# Fitting a nanobody to the PRC barrel of RimM

The surface this nanobody covers is a patch of mostly hydrophobic strands, bordered by polar loops and a proline-rich tail. It belongs to the PRC barrel domain of ribosome maturation factor RimM from Nostoc punctiforme.

Target sequence: EDEYHVLDLIGLEVFMQASGELVGTVVDIIPAGNDLLEVKLHPSFTTDKKQKTVLIPFVEAIAPVVDLKSNRIEITPPPGL

Starting nanobody: QVQLQESGGGLVQPGGSLRLSCAASGFSVQVWMMSWVRQAPGEGREWVSSILWSDGGTYYDDSVKGRFTIARDNVKNTLYLLMDSLKSDDTAVYYCTTFAFPRSTKDLLQVWGQGTQVTVSS

Folding the sequences together gives this model.
């Protein structure tokens, strides 16, 4: 019941779990063992035009929430809070 | 700003061991986590292991669990990957990468090293 195809993750919005801020959108999946999410950063989340995407490991401790109904992934809060 | 430099790769026989190092500089930024990612010839990048900076929690891909150990040395600002029981399937360029927030939680930066080659062959 909790199974999904990794292609279902493309298009999901990625949010910071602690703040609720939109980080970006999944634009691709790099498959290999545990997947890497290629996330296009939202313009308001980065001031550096040089970096358009980041590669986030798709593991529970790093991306604990996947909600296909709400079109969202949550990633862990920043360190040092 | 954060700069990363890997070292410690080389040629080793199956069953052998290597220790990779990733020297980090410019740690005036808030770091979320550091990771090792590898890429074999003709293949995509594959996540290997991560360490969360705040609590030191460690996470591994199933293919390396029990054989590889990620560790950090806060005094030297160095990330390590201790690789034991190496197999031919572990042959790849190994990259270290960091996720940091240079100014605030709204400014996520991912920085990559240049990679170090690991070759496991008989």
């Amino acid at each position: 019941e909790d199974e999904y195809h990794v292609l279902d993750l493309i298009g999901l919005e990625v949010f910071m779990q602690a703040s609720g801020e939109l980080v970006g959108t999944v634009v691709d999946i790099i498959p290999a063992g545990n997947d890497l999410l290629e996330v296009k950063l939202h313009p308001s989340f980065t001031t550096d035009k040089k970096q358009k995407t980041v590669l986030i490991p798709f593991v529970e401790a790093i991306a604990p929430v996947v909600d296909l109904k709400s079109n969202r992934i949550e990633i862990t809060p920043p360190p040092g809070l | 700003q954060v700069q990363l430099q890997e070292s410690g790769g080389g040629l080793v026989q199956p069953g052998g061991s290597l220790r990779l190092s990733c020297a980090a500089s410019g740690f005036s930024v808030q770091v979320w986590m550091m990771s090792w990612v590898r890429q074999a010839p003709g293949e995509g990048r594959e996540w290997v292991s991560s360490i969360l900076w705040s609590d030191g929690g460690t996470y591994y891909d199933d293919s390396v669990k029990g054989r590889f150990t990620i560790a950090r040395d806060n005094v030297k600002n160095t990330l390590y990957l201790l690789m034991d029981s190496l197999k031919s399937d572990d042959t790849a360029v190994y990259y270290c990468t960091t996720f940091a927030f240079p100014r605030s939680t709204k400014d996520l930066l991912q920085v990559w090293g240049q990679g170090t080659q690991v070759t496991v062959s008989s």

Residues are numbered sequentially along each chain, not by an antibody scheme. Every structure and outcome here comes from a computed prediction of the interface, and none is measured.

At the start, binder M33, W47, F99 and W112 cover the strand around target L55 and P57, while binder W32 and F101 meet the tail. Further along the binder's CDR3 loop, residues reach target F45, T47, Q51 and V54. Each candidate is made from the best design so far and compared with it.

## 1. Q110->W

Does Q110->W, in CDR3, make the nanobody bind better?

Result: No, it is predicted to bind worse.

Binder Q110 rests against target V54, hydrogen-bonds to the backbone of target L55 and uses its own backbone to bond with target Q51. With tryptophan, the binder cannot be placed reliably. A bulky ring is probably a poor substitute for an amide that pairs with a strand's backbone.

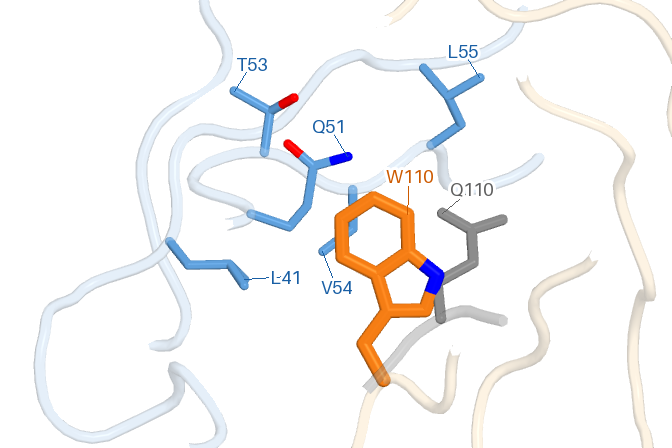
Q110->W near target Q51, V54 and L55, with the old side chain gray, the new one orange and target residues blue. These views use one predicted model apiece and draw its polar contacts as dashes; a bond that most other predictions lack is treated as absent in the text.

## 2. D107->T/Q110->F

Is the CDR3 pair D107->T/Q110->F a gain or a loss for binding?

Result: A predicted loss.

Binder D107 normally hydrogen-bonds to target T47, and a phenylalanine side chain cannot reproduce the bond from Q110 to the backbone of target L55. No dependable complex emerges, and the two substitutions cannot be judged separately.

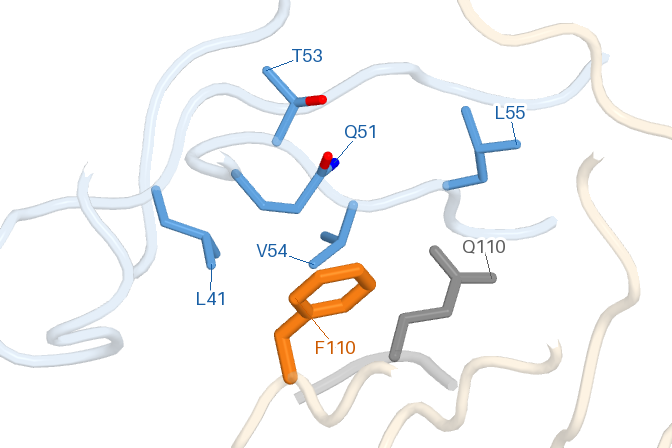
Q110->F near target Q51, V54 and L55.

## 3. V31->I

Does V31->I, in CDR1, raise binding?

Result: It doesn't; modelled binding is about flat.

Binder V31 only grazes target P79, and isoleucine finds no lasting contact. Elsewhere, binder W32 and F101 pick up target P77, while binder R103 loses its hydrogen bond to target T47. The extra carbon seems to have nothing to lean on, and valine stays.

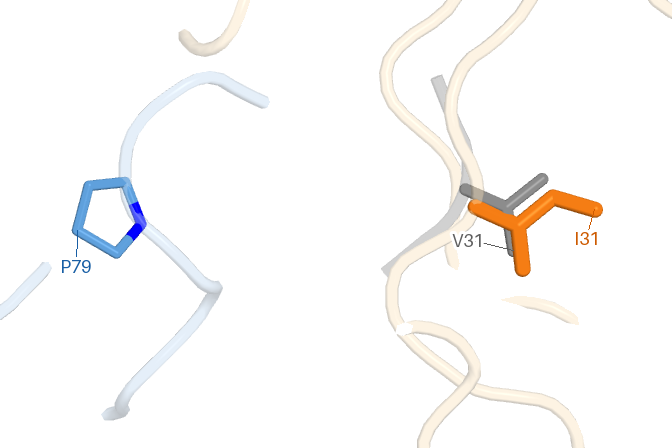
V31->I with target P79.

## 4. Q110->D

Would Q110->D disrupt binding?

Result: Yes, binding is predicted to weaken.

Aspartate is polar, but it is shorter than glutamine, negatively charged and unable to donate a side-chain hydrogen bond. It plausibly fails to keep the link to the backbone of target L55, although the modelled complex is too uncertain to show this.

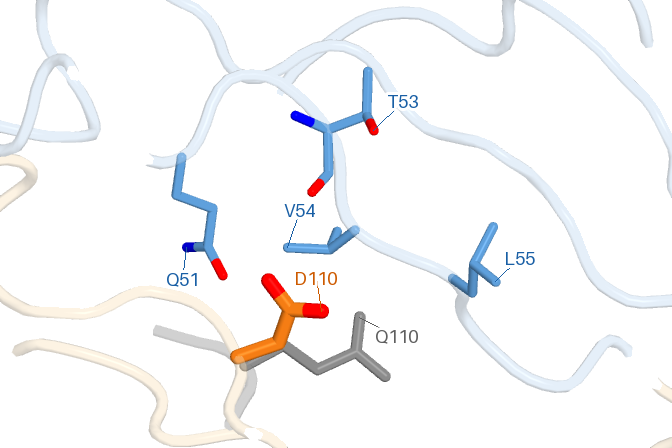
Q110->D laid onto the earlier design's pose, near target Q51, V54 and L55.

## 5. S54->V

Does S54->V, in CDR2, make a better or a worse binder?

Result: Neither; predicted binding stays comparable.

Binder S54 lies against target P79, whereas valine meets target P78. Binder W32 and F101 gain target P77, but F101 leaves target P78 and binder R103 loses its bond to target T47. This looks like an even exchange, and the substitution is not kept.

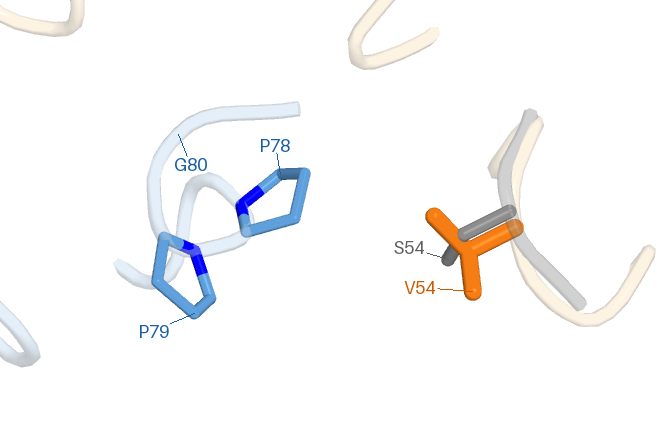
S54->V near target P78, P79 and G80.

## 6. V31->R

Is V31->R positive, negative or null for affinity?

Result: Negative, by the prediction.

Valine offers only a glancing touch on target P79, yet with arginine the binder has no convincing placement. So small a contact does not explain the loss. A long, charged side chain may be hard to accommodate at this point in CDR1.

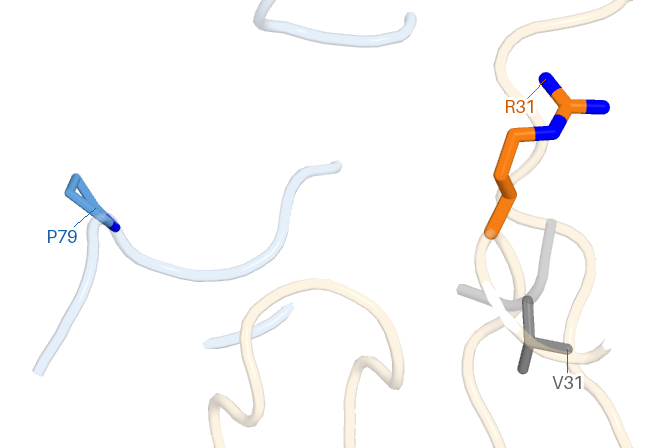
V31->R with target P79.

## 7. Q30->F

Does Q30->F, in CDR1, improve binding?

Result: No, computed binding stays about the same.

Binder Q30 brushes target P79, G80 and L81. Phenylalanine settles against target P78 and L81, while the bond from binder R103 to target T47 disappears. Added hydrophobic contact with the tail brings no net benefit here, so glutamine stays.

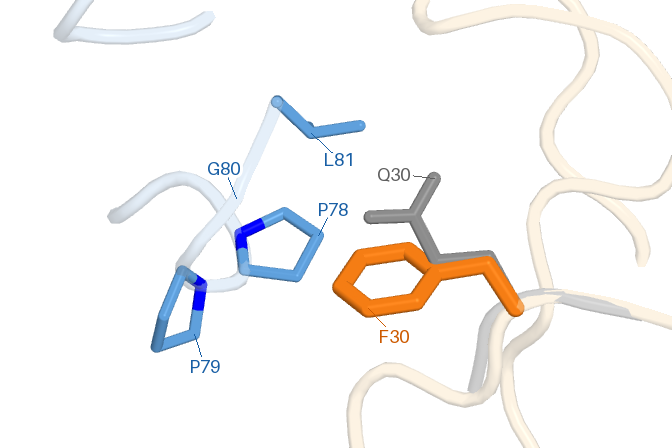
Q30->F near target P78, P79, G80 and L81.

## 8. L109->E

Would you call L109->E, in CDR3, a gain or a loss?

Result: Seemingly neither; the prediction is a wash.

Binder L109 skims target D48 and Q51, and glutamate skims only Q51. Packing shifts toward target P77, and hydrogen bonds are lost from binder R103 to target T47 and from the backbone of binder L108 to target Q51. The charge appears tolerated, but it is not carried forward.

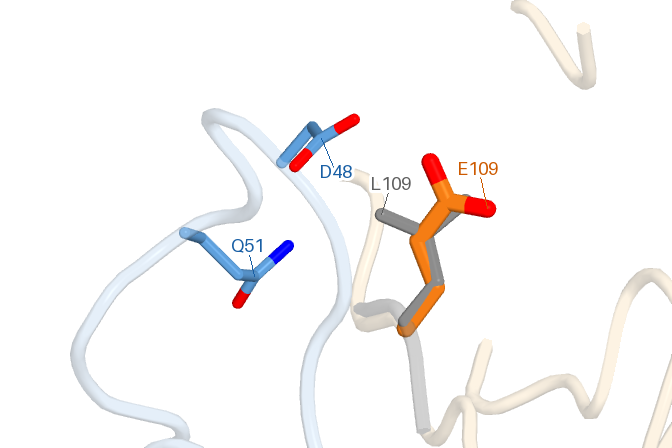
L109->E near target D48 and Q51.

## 9. S35->I/Q110->W

Does S35->I/Q110->W raise binding?

Result: It doesn't; it lowers predicted binding.

Binder S35, in CDR1, scarcely reaches target P57, whereas Q110 bonds to the backbone of target L55. The candidate has no trustworthy bound arrangement. Q110->W is already unfavorable alone, so all we learn about isoleucine is that it fails to rescue it.

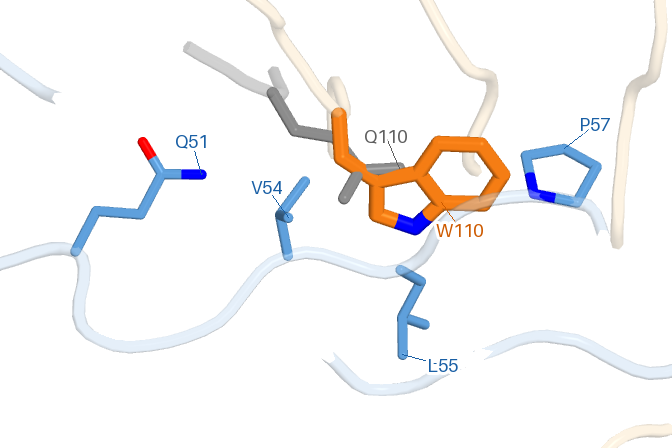
Q110->W near target Q51, V54, L55 and P57.

## 10. S54->V/L109->P

Would S54->V/L109->P disrupt binding?

Result: Yes, binding is expected to suffer.

The original serine touches target P79 and the leucine lies at the fringe of target D48 and Q51; the new contacts cannot be read with confidence. Since S54->V alone is neutral, suspicion falls on proline, which may constrain the backbone between binder L108 and Q110, both bonded to target Q51.

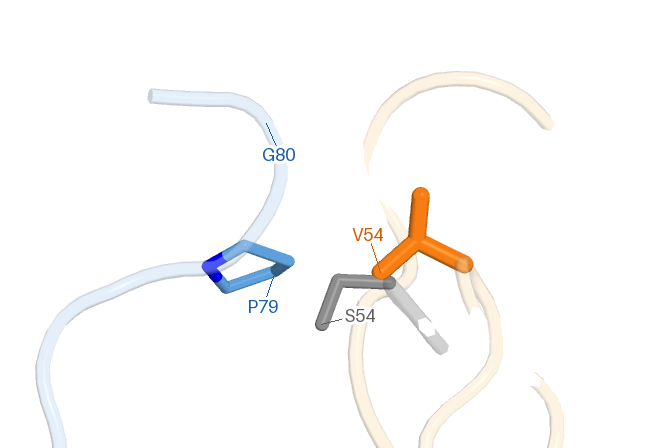
S54->V laid onto the earlier design's pose, near target P79 and G80.

## 11. V31->P

Does V31->P turn this into a better or a worse binder?

Result: Neither; it is modelled as comparable.

Proline grazes target P79 much as valine does. Binder F99 shifts from target L55 and P57 to target V54, and binder K106 loses touch with target E21. CDR1 seems to accept the rigid residue without profiting, so the starting nanobody remains the best design so far.

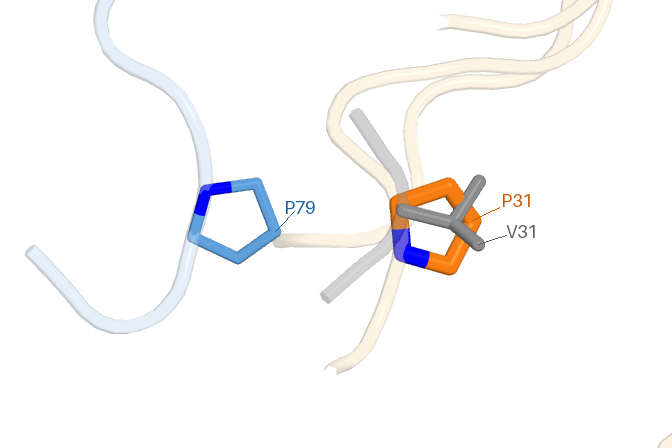
V31->P with target P79.

## 12. Q30->R

How would you rate Q30->R for affinity: positive, negative or null?

Result: Positive, according to the prediction.

Arginine itself only brushes target P79 and L81, so its direct contacts do not explain the gain. Elsewhere, binder W32 and F101 gain target P77 and binder F99 gains target V54, while F101 leaves target P78 and binder R103 loses its bond to target T47. A positive charge may suit this acidic target at this particular position. The candidate becomes the best design so far.

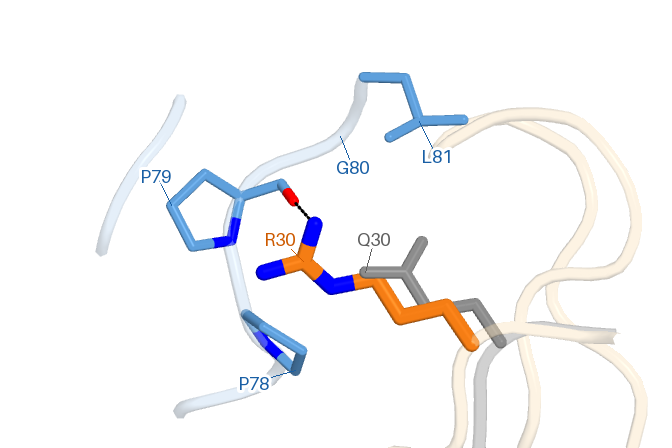
Q30->R near target P78, P79, G80 and L81.

## 13. Q110->D

With R30 in place, does Q110->D make the nanobody bind better?

Result: No, it is predicted to bind far worse.

Binder Q110 now lies against target V54 and L55, keeping its bonds to target Q51 and the L55 backbone. Aspartate again leaves the binder's placement unresolved, which supports the idea that this strand needs glutamine's reach and amide group.

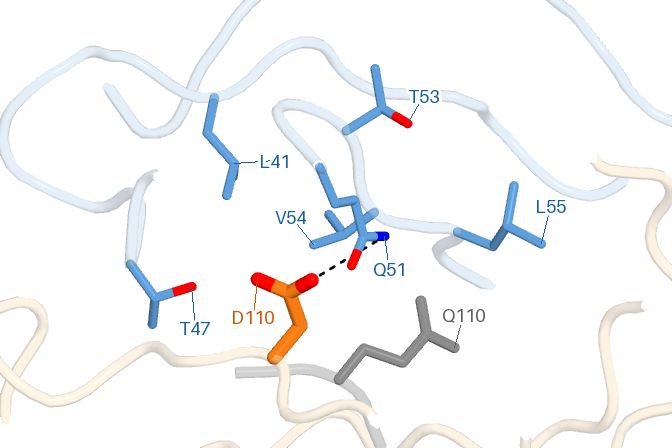
Q110->D near target T47, Q51, V54 and L55.

## 14. S104->G

Is S104->G, in CDR3, a gain or a loss for binding?

Result: A large predicted gain.

Neither serine nor glycine makes steady contact with the target, and the only other change is that binder F101 loses target M16. The contacts therefore do not explain the result. Glycine permits backbone angles that serine disfavors, which might let CDR3 fit with less strain. G104 is carried forward with R30.

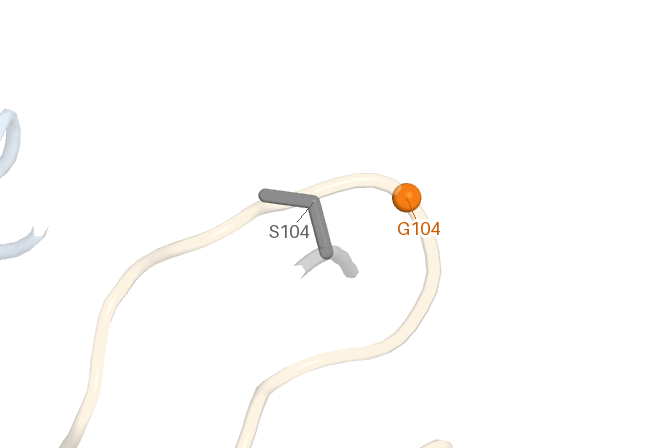
S104->G, with the old binder laid onto the new pose and no target residue close enough to draw.

## 15. L109->T

Does L109->T raise binding?

Result: It doesn't; modelled binding falls sharply.

Binder L109 has only faint contact with target Q51, yet threonine leaves no reliable complex. That contact cannot account for the drop, and glutamate is tolerated here in the starting design. Perhaps threonine, branched close to the backbone, restricts the loop's shape as proline might. Leucine stays.

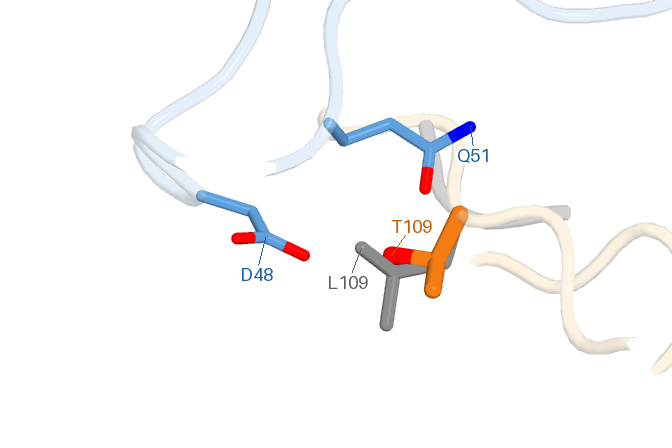
L109->T near target D48 and Q51.

## 16. M33->W

Would M33->W, in CDR1, disrupt binding?

Result: Yes, predicted binding is severely disrupted.

Binder M33 nestles against target P57 and I62 in the hydrophobic patch. With tryptophan, the binder finds no credible placement. A flexible methionine can probably follow this surface where a broad, rigid ring cannot, and it is retained.

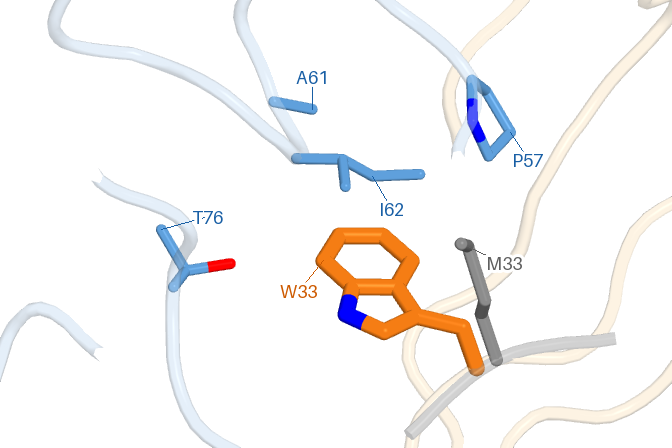
M33->W near target P57, A61, I62 and T76.

## 17. L108->M

Does L108->M, in CDR3, give a better or a worse binder?

Result: A better binder, as modelled.

Both residues form a backbone-to-backbone hydrogen bond with target F45, but methionine also reaches target V23 and L41. Its longer, unbranched chain appears suited to these hydrophobic strand residues. Binder R30 also gains a hydrogen bond to the backbone of target P78. M108 joins the best design so far.

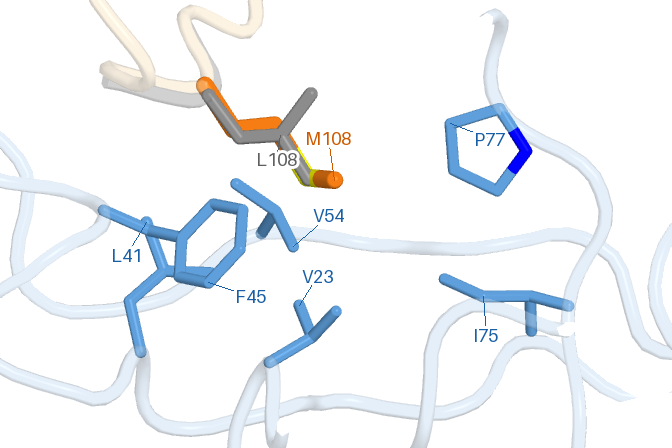
L108->M near target V23, L41, F45 and V54.

## 18. Y59->L/F99->L

Is Y59->L/F99->L positive, negative or null for affinity?

Result: The computed effect is positive.

In CDR2, binder Y59 contacts target V59 and A61, whereas leucine contacts target A61 and I62. In CDR3, binder L99 keeps phenylalanine's contacts with target V54 and I56 but gives up L55. Binder D61 gains a hydrogen bond to target N34, and binder W32 loses one to target T76. Smaller hydrophobic side chains may seat more easily here, though neither substitution can be credited alone. Both are kept.

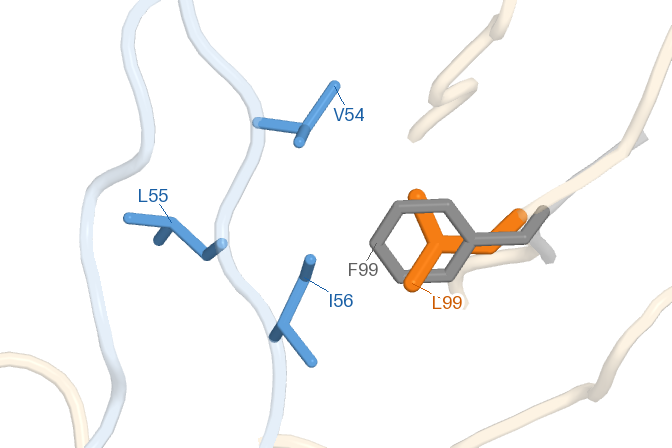
F99->L near target V54, L55 and I56.

## 19. R30->L/F101->Y

Does R30->L/F101->Y make the nanobody bind better?

Result: No, it is expected to bind far worse.

Binder R30 now hydrogen-bonds to the backbone of target P78, P79 and G80 and leans on L81. Leucine touches target P78 and G80 but cannot make those bonds. At binder position 101, tyrosine keeps phenylalanine's contacts with target P77 and P78. The lost bonds are a plausible cause, but the added hydroxyl may also matter, and the pair does not separate them. Neither is kept.

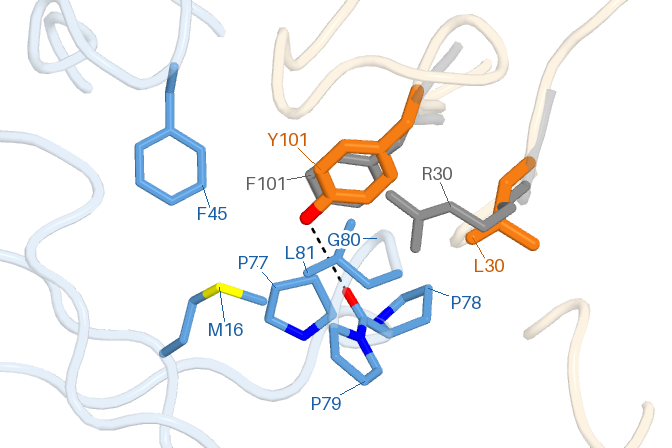
R30->L/F101->Y near target P77, P78, P79, G80 and L81.

## The best design overall

Candidate 18 is the overall best. It carries Q30->R/Y59->L/F99->L/S104->G/L108->M and is predicted to bind far better than the start, with a confidently modelled interface.

Final sequence: QVQLQESGGGLVQPGGSLRLSCAASGFSVRVWMMSWVRQAPGEGREWVSSILWSDGGTLYDDSVKGRFTIARDNVKNTLYLLMDSLKSDDTAVYYCTTLAFPRGTKDMLQVWGQGTQVTVSS

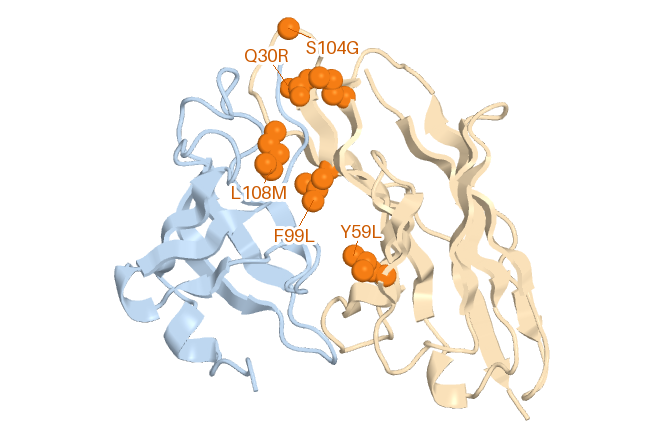
The whole final complex, with the target pale blue, the binder pale orange and side chains that differ from the start as orange spheres.

## What this target wants from a binder

Over the target's hydrophobic patch, the predictions favor medium-sized nonpolar side chains. Binder M33 covers target P57 and I62, and binder M108 reaches target L41 and V54. Binder L59 and L99, favored as a pair, cover target A61 and I62 and target V54 and I56, respectively. Binder W32, W47 and W112 supply further packing, although no candidate varies them.

Where the target exposes backbone, the predictions favor long side chains that can donate hydrogen bonds: binder Q110 at target L55, and binder R30 along the tail, whose prolines also meet binder F101. Around the rim of the final model, binder D61 bonds to target N34, binder D107 bonds to target T47, and binder K106 forms a salt bridge with target E21. Glycine is strongly favored at binder position 104, possibly for the loop shape it allows.

On the binder, the predictions argue against tryptophan or aspartate at 110, tryptophan at 33, arginine at 31, and threonine or probably proline at 109. They also disfavor the pairs D107->T/Q110->F and R30->L/F101->Y. Simply adding hydrophobic bulk beside the tail, at binder position 30, 31 or 54, brings no predicted benefit.